# Side-chain changes in a minibinder against ALG13

The target is the UDP-N-acetylglucosamine transferase subunit ALG13 from Diacronema lutheri.

Target sequence: MADGGLVFVTVGTTQFDELVAALLRPPALDALARLGFRRLRIQHGRGAPPGGVPAACALRVESYAFKPSLAADMDEAALVISHAGSGSILEALGRQKPLLVVVNEALMDNHQAELADELGARGHLVATRCSGLRRVLDEWDAQREFRPLPDAQPLPFCAHVDALLGIGSDTREEAR

Starting binder sequence: HRRRGDRPVRLRLRVRARVGGVETVRVATFILRTQAEKRAFLEAPVQLVENANALGIEELDIEVEVLP

Predicted starting complex, target first:
Amino acid sequence: MADGGLVFVTVGTTQFDELVAALLRPPALDALARLGFRRLRIQHGRGAPPGGVPAACALRVESYAFKPSLAADMDEAALVISHAGSGSILEALGRQKPLLVVVNEALMDNHQAELADELGARGHLVATRCSGLRRVLDEWDAQREFRPLPDAQPLPFCAHVDALLGIGSDTREEAR
Amino acid sequence: HRRRGDRPVRLRLRVRARVGGVETVRVATFILRTQAEKRAFLEAPVQLVENANALGIEELDIEVEVLP
């Protein structure tokens, strides 16, 4: 609310021109404006700089390819729209930002979709594809509550991660 | 002697994380032979995200590559 709310869009270090183009179409821009957002900042990574903005757009649109850090943009955002990279997801969820993840369907054998969909099913975020983007934005509920990540309780990182991955353990006898 | 409907899927999982200012990389190869194994594989990346605070993860990058 407040300063017209920033929508921060990130594709990390990838190319996701389909997402950028979809967000710059009047239906998506109109939906974001209806929700009260007035600024759209697009980090387009290795993709093409965004094309022209419709003349009647109610949002101030800006873009860039890369910055040394996305932290300031994440902190400023009232809504984050992100590709399905785990790093971008963690950055937004760690800051407790409303997060819309858009899966890039052009990626073959992309387990990012499975991760995003499962985190969505667990209530941490909303996951969609470009084809569903307009509907998700039209139905967006500003009062929606997201399940936060659990608070920190220290765990030994290497041992825990190795157990999750099966590293350093010969667990072929799981048939118990 | 071929599988009845599936062949094993070989995957390389690469996890890069920054923890306490230190970058750590873990790489593991998985051979998923059953549908149950294929479904259970997803839980690892999900758990890394959900437990990121407890694990002290400051940055996370998870890549999955299907191997020939």
């Amino acid at each position: 609310m407040a300063d017209g709310g920033l929508v921060f869009v990130t594709v990390g270090t990838t190319q996701f021109d389909e997402l950028v183009a979809a967000l710059l179409r009047p239906p998506a821009l109109d939906a974001l404006a209806r929700l009260g957002f007035r600024r759209l900042r697009i980090q387009h990574g290795r993709g093409a700089p965004p094309g022209g903005v419709p003349a009647a757009c109610a949002l101030r649109v800006e873009s860039y390819a890369f910055k040394p850090s996305l932290a300031a943009d994440m902190d400023e955002a009232a809504l984050v729209i992100s590709h399905a990279g785990s790093g971008s997801i963690l950055e937004a969820l760690g800051r407790q930002k409303p997060l819309l993840v858009v899966v890039n369907e052009a990626l073959m054998d992309n387990h990012q979709a499975e991760l995003a969909d499962e985190l969505g099913a667990r209530g941490h975020l909303v996951a969609t594809r470009c084809s569903g983007l307009r509907r998700v934005l039209d139905e967006w509920d500003a009062q929606r509550e997201f399940r936060p990540l659990p608070d920190a309780q220290p765990l030994p990182f290497c041992a825990h991660v190795d157990a999750l991955l099966g590293i350093g353990s010969d667990t072929r006898e799981e048939a118990r | 002697h071929r599988r009845r409907g599936d062949r094993p899927v070989r995957l390389r999982l690469r996890v890069r994380a920054r923890v306490g200012g230190v970058e750590t990389v873990r790489v593991a190869t998985f051979i998923l032979r059953t549908q149950a194994e294929k479904r259970a594989f997803l839980e690892a990346p999900v758990q890394l995200v959900e437990n990121a605070n407890a694990l002290g993860i400051e940055e996370l990058d998870i890549e999955v590559e299907v191997l020939p």

All structures and binding effects described here are computed predictions, and none is an experimental measurement.

## P45L

The P45L mutant gains predicted affinity over the starting design. Pro45, in the binder's helix, only grazes target Leu115, as does the leucine replacing it. Further along the helix, binder Asn51 gains a hydrogen bond to target His160, and binder Ala54 meets target Ala152. Proline lacks a backbone amide hydrogen, so its replacement may help by regularizing the helix. This mutant becomes the running best.

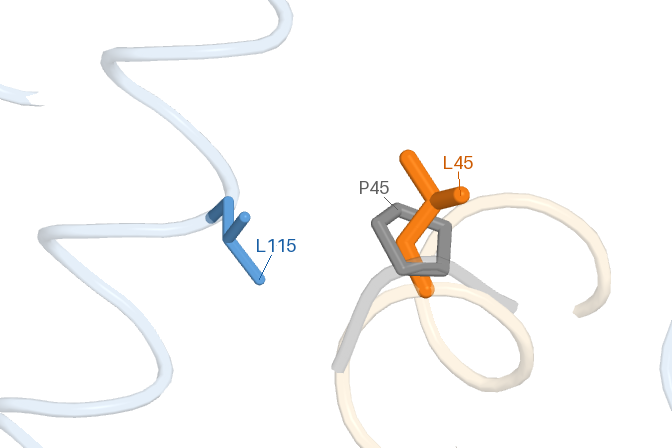
P45L beside target Leu115, with the old side chain in gray, the new one in orange and target residues in blue. These views use one predicted model apiece and draw its polar contacts as dashes; a bond that most other predictions lack is treated as absent in the text.

## N53Y and L55A

According to the prediction, N53Y with L55A makes the binder far worse at holding the target. In the running best, helix residue Asn53 rests against target Leu149 and hydrogen-bonds to the backbone of target Pro150, while binder Leu55 lies against target Leu155, Phe157 and His160. The mutant cannot be placed reliably. Tyrosine may be too bulky, or alanine too small to cover the hydrophobic patch, but their effects cannot be separated. Neither is kept.

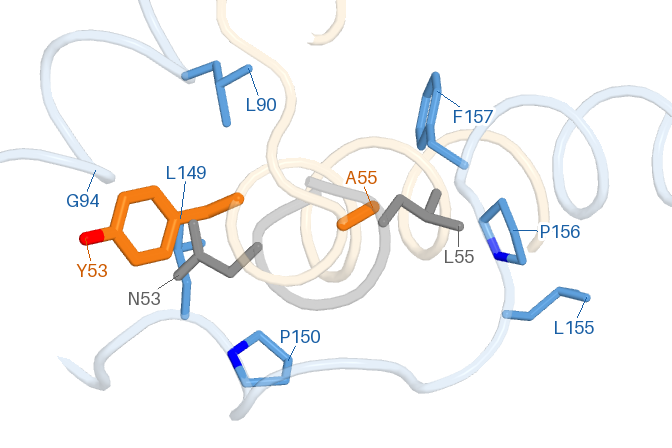
N53Y and L55A among target residues including Leu149, Pro150, Leu155 and Phe157.

## I57D and D61N

Together, I57D and D61N greatly weaken predicted affinity, and both are discarded. Binder Ile57, in a loop, contacts target Leu90 and Phe157, whereas Asp61, in the binder's third strand, scarcely reaches target Ser86. No dependable bound structure emerges for the mutant. A carboxylate between hydrophobic side chains is a plausible cause, although D61N may contribute.

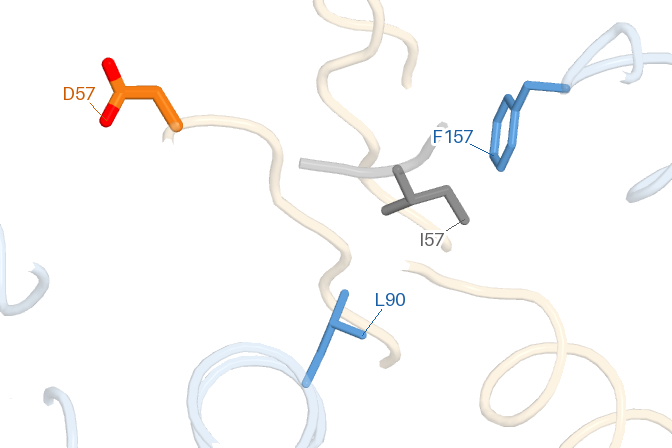
I57D near target Leu90 and Phe157, with the mutant superimposed on the earlier design's pose.

## V64E

Following V64E, computed affinity increases relative to the running best. Valine in the binder's third strand sits against target His111, while glutamate only brushes target Asp109 and His111. Elsewhere, binder Arg4 gains a salt bridge to target Asp109, binder Val49 reaches target Leu90, and the backbone of binder Leu60 hydrogen-bonds to target Ser86. Binder Val19, Val46 and Asn51 lose their respective contacts with target Phe157, Leu115 and His160. The glutamate's own contacts do not explain the gain, which may reflect this wider rearrangement. V64E is carried forward.

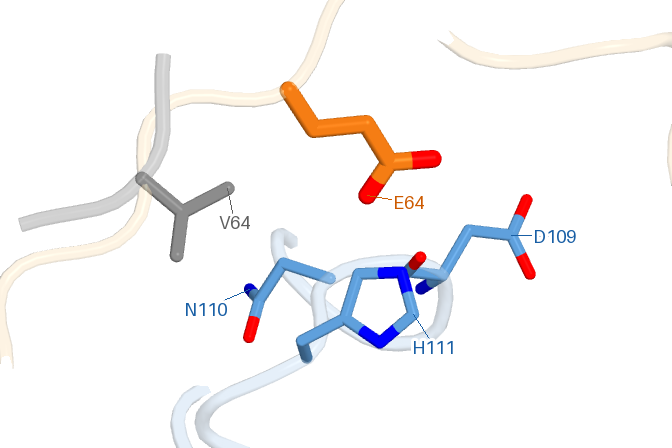
V64E near target Asp109, Asn110 and His111, with the old binder superimposed on the new pose.

## N53P

With N53P, modelled binding is essentially unaffected. This helix position exchanges a hydrogen bond to the backbone of target Pro150 for packing against target Leu149. Binder Leu42 and Ile57 gain contacts with target Leu115 and Phe157, respectively, while binder Arg4 loses its salt bridge. The exchanges appear to balance, and the running best stands.

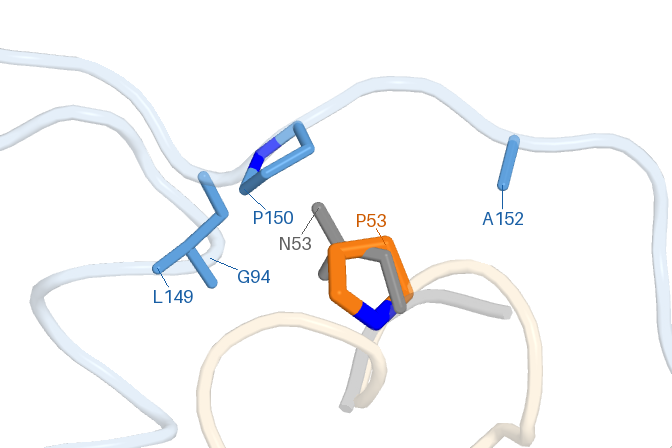
N53P with target Gly94, Leu149, Pro150 and Ala152.

## T24S and N53P

The mutant combining T24S and N53P roughly matches the running best in predicted affinity. Serine in the binder's second strand preserves threonine's contact with target Phe157, suggesting that the methyl group is dispensable. Proline again trades the hydrogen bond for contact with target Leu149, and the salt bridge from binder Arg4 again disappears. The pair is not adopted.

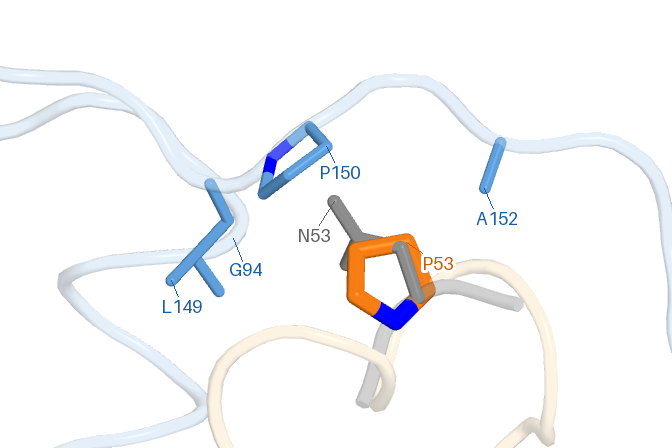
N53P in the double mutant, near target Leu149, Pro150 and Ala152.

## L42V

The prediction is that L42V makes the binder worse at holding the target. Leucine at this helix position lies along target Glu114 and Glu118, but valine reaches only Glu114. A new contact between binder Val46 and target Leu115 apparently fails to compensate. Valine's shorter reach and lower helix propensity could both matter, and leucine stays.

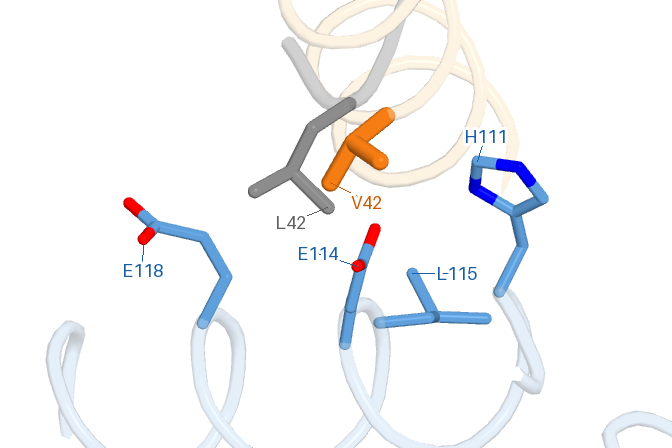
L42V facing target His111, Glu114, Leu115 and Glu118.

## A44L and N53P

Pairing A44L with N53P improves predicted affinity. In the binder's helix, Ala44 hardly reaches target Leu164 and Leu165, whereas leucine packs against both, and neighbouring binder Leu45 now engages target Leu115. Proline makes the same exchange as before, again with loss of the salt bridge from binder Arg4. Because N53P alone is neutral in this background, the gain probably comes from the hydrophobic coverage added by A44L. Both changes enter the running best.

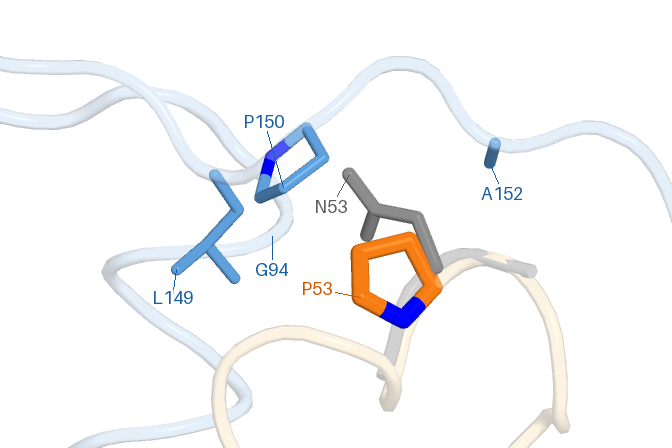
N53P in the mutant also carrying A44L, beside target Leu149, Pro150 and Ala152.

## T29N and V46L

After T29N and V46L, expected affinity decreases against the running best. Thr29, in the binder's second strand, has no persistent target partner, while asparagine contacts target Ala175 and shares a backbone hydrogen bond with it. In the helix, Leu46 keeps valine's contacts with target Glu118 and Arg122 and adds target Leu115 and Leu119, but binder Leu45 loses Leu115. The added contacts do not explain the decline; crowding is possible, though neither change is isolated. Both are dropped.

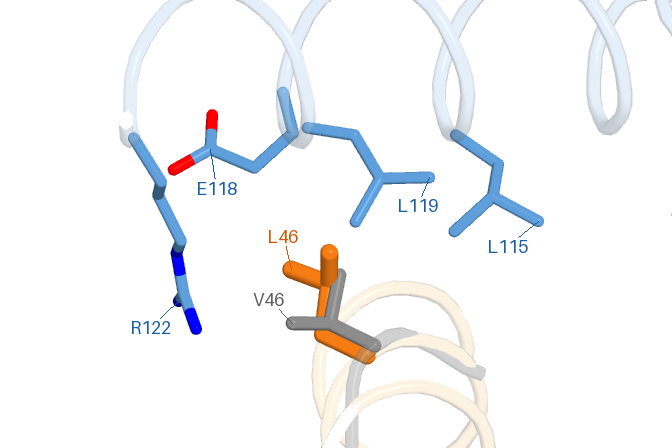
V46L among target Leu115, Glu118, Leu119 and Arg122.

## F30L

When F30L is examined, predicted binding is about the same. Phenylalanine and leucine at this second-strand position both make only glancing contact with target Leu165, so the aromatic ring seems to add little to the interface. The running best retains phenylalanine.

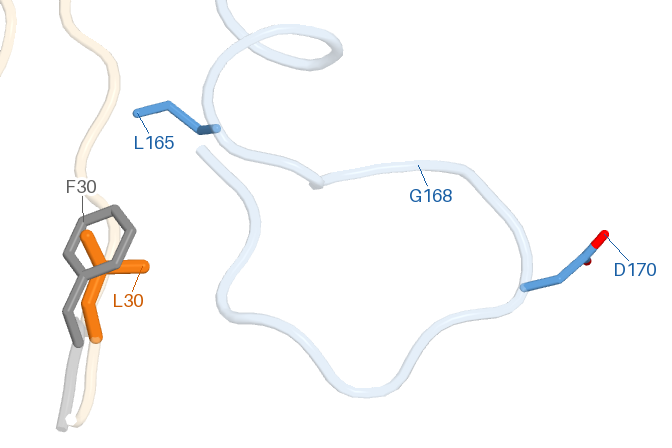
F30L near target Leu165, Gly168 and Asp170.

## E50K

The E50K mutant shows a large loss of predicted affinity. Glu50, in the binder's helix, forms salt bridges with target Arg122 and Arg147, hydrogen-bonds to target His124 and rests on target Pro150. Lysine keeps only the Pro150 contact and brings a positive charge close to Arg122. The binder shifts, separating its Thr24 from target Phe157 and its Arg26 from target Val161 and Asp162. Charge reversal at this basic patch thus appears to disturb distant contacts too. Glutamate is retained.

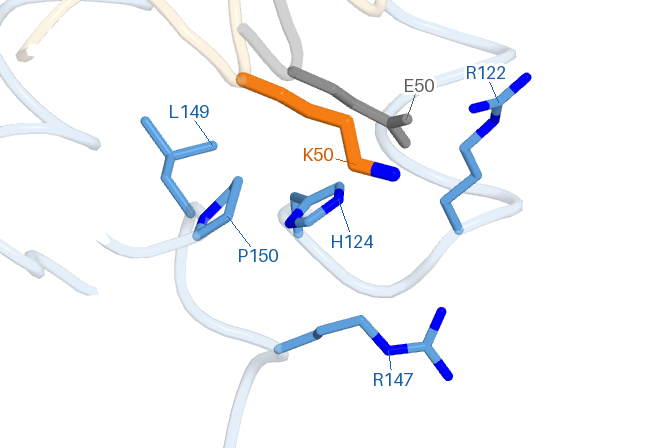
E50K beside target Arg122, His124, Arg147 and Pro150.

## R7Y and A52S

As modelled, R7Y and A52S make the binder no better or worse at holding the target. Loop position 7 has no lasting target contact with either side chain. In the helix, Ala52 skims target Leu90, and serine skims both it and target Leu149. Such marginal involvement probably explains the tolerance. Neither change is kept.

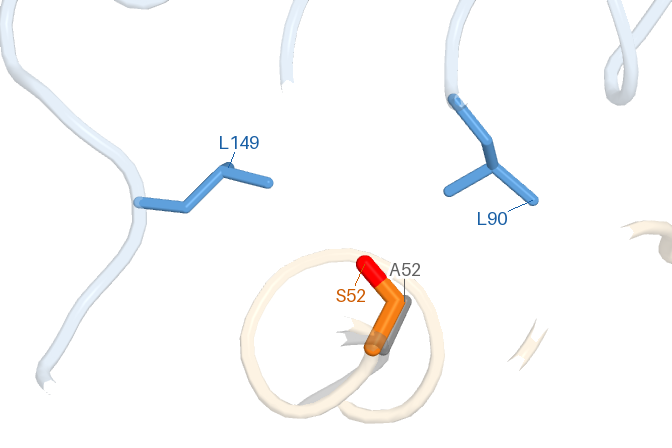
A52S with target Leu90 and Leu149.

## V27A and A54L

Combining V27A and A54L leaves predicted affinity much as it is. Val27, in the binder's second strand, makes no stable target contact, and alanine only brushes target Ile167 and Glu174. In the helix, Leu54 retains alanine's packing and backbone hydrogen bond with target Leu155 and adds target Pro150 and Gln153. Binder Leu45 meanwhile loses target Leu115, which may offset the additions. The running best is unchanged.

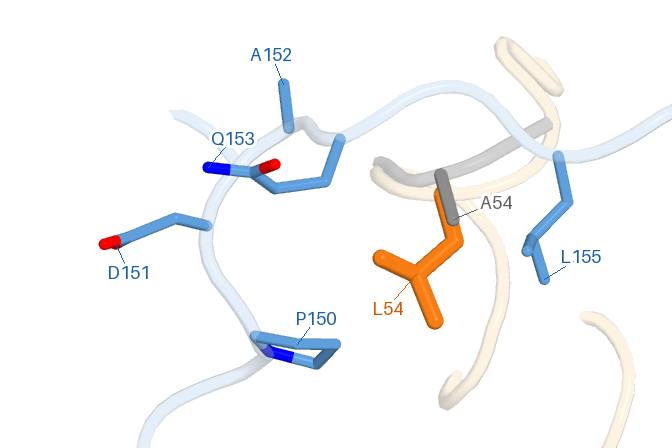
A54L alongside target residues including Pro150, Gln153 and Leu155.

## L42D and V49N

Following L42D and V49N, computed affinity falls far below that of the running best. Both positions lie in the binder's helix, where Leu42 contacts target Glu114, Leu115 and Glu118, and Val49 nestles among target Leu90, Leu115 and Leu119. The mutant has no trustworthy bound arrangement. Aspartate could repel the glutamates, and asparagine could leave a polar amide unsatisfied among leucines. Either or both may be responsible, and the pair is rejected.

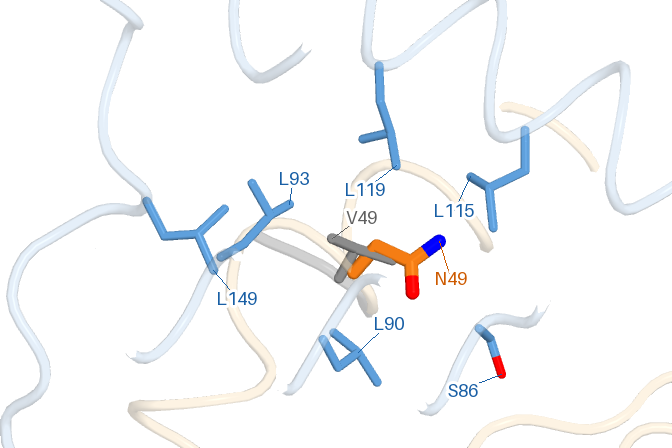
V49N near target Leu90, Leu93, Leu115 and Leu119, with the mutant overlaid on the earlier design's pose.

## F30N and E50K

With F30N and E50K, predicted binding is greatly diminished. The changes replace second-strand Phe30, which grazes target Leu165, and helix residue Glu50, which pairs with target Arg122 and Arg147. The mutant's placement is too uncertain to assign new contacts. E50K alone causes a large loss and could account for this one, leaving the effect of F30N unknown. Neither is carried forward.

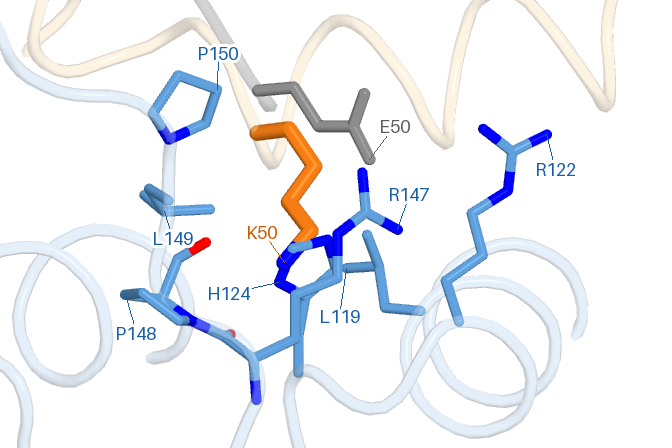
E50K near target Arg122, His124 and Arg147, with the double mutant overlaid on the earlier design's pose.

## R4Y

The R4Y mutant is about level with the running best in predicted affinity. In that design, binder loop residue Arg4 merely skims target Met108, whereas tyrosine settles against target His111. The new contact brings no evident benefit, suggesting a peripheral position, and the change is not adopted.

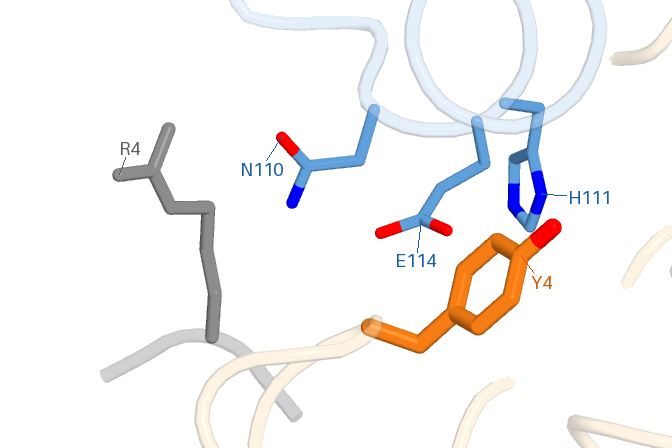
R4Y near target Asn110, His111 and Glu114, with the old binder overlaid on the new pose.

## P45L, V64E, A44L and N53P together

The best design overall carries P45L, V64E, A44L and N53P. It is predicted to bind far better than the starting design, and its interface is modelled with confidence.

Final binder sequence: HRRRGDRPVRLRLRVRARVGGVETVRVATFILRTQAEKRAFLELLVQLVENAPALGIEELDIEEEVLP

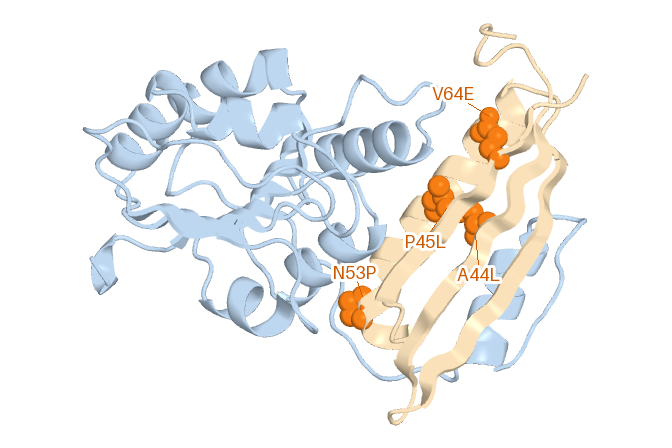
The whole final complex, with the target in pale blue, the binder in pale orange and side chains differing from the start as orange spheres.

The predictions favor a binder helix that covers the target's hydrophobic surface with aliphatic side chains. Binder Leu42, Leu45 and Val49 gather around target Leu115, binder Leu44 covers target Leu164 and Leu165, and binder Leu55 meets target Leu155 and Phe157. Leucine is preferred to valine at position 42, to proline at 45 and apparently to alanine at 44. Position 53 accepts asparagine or proline.

The clearest charge preference is for glutamate at binder position 50, facing target Arg122, His124 and Arg147. Glutamate is also favored over valine at position 64, where it finally hydrogen-bonds to target His111 despite lying near acidic target Asp109. Salt bridges from binder Arg26 and Glu43 to target Asp162 and Arg122, respectively, are present but untested.

The predictions argue against a positive charge at binder position 50. Less directly, because the evidence comes from paired changes, they disfavor polar or acidic replacements at 42, 49 and 57, and tyrosine at 53 combined with alanine at 55. Additional contacts alone do not ensure a gain, so the favored course is to preserve the hydrophobic face and the acidic partner of the target's basic patch.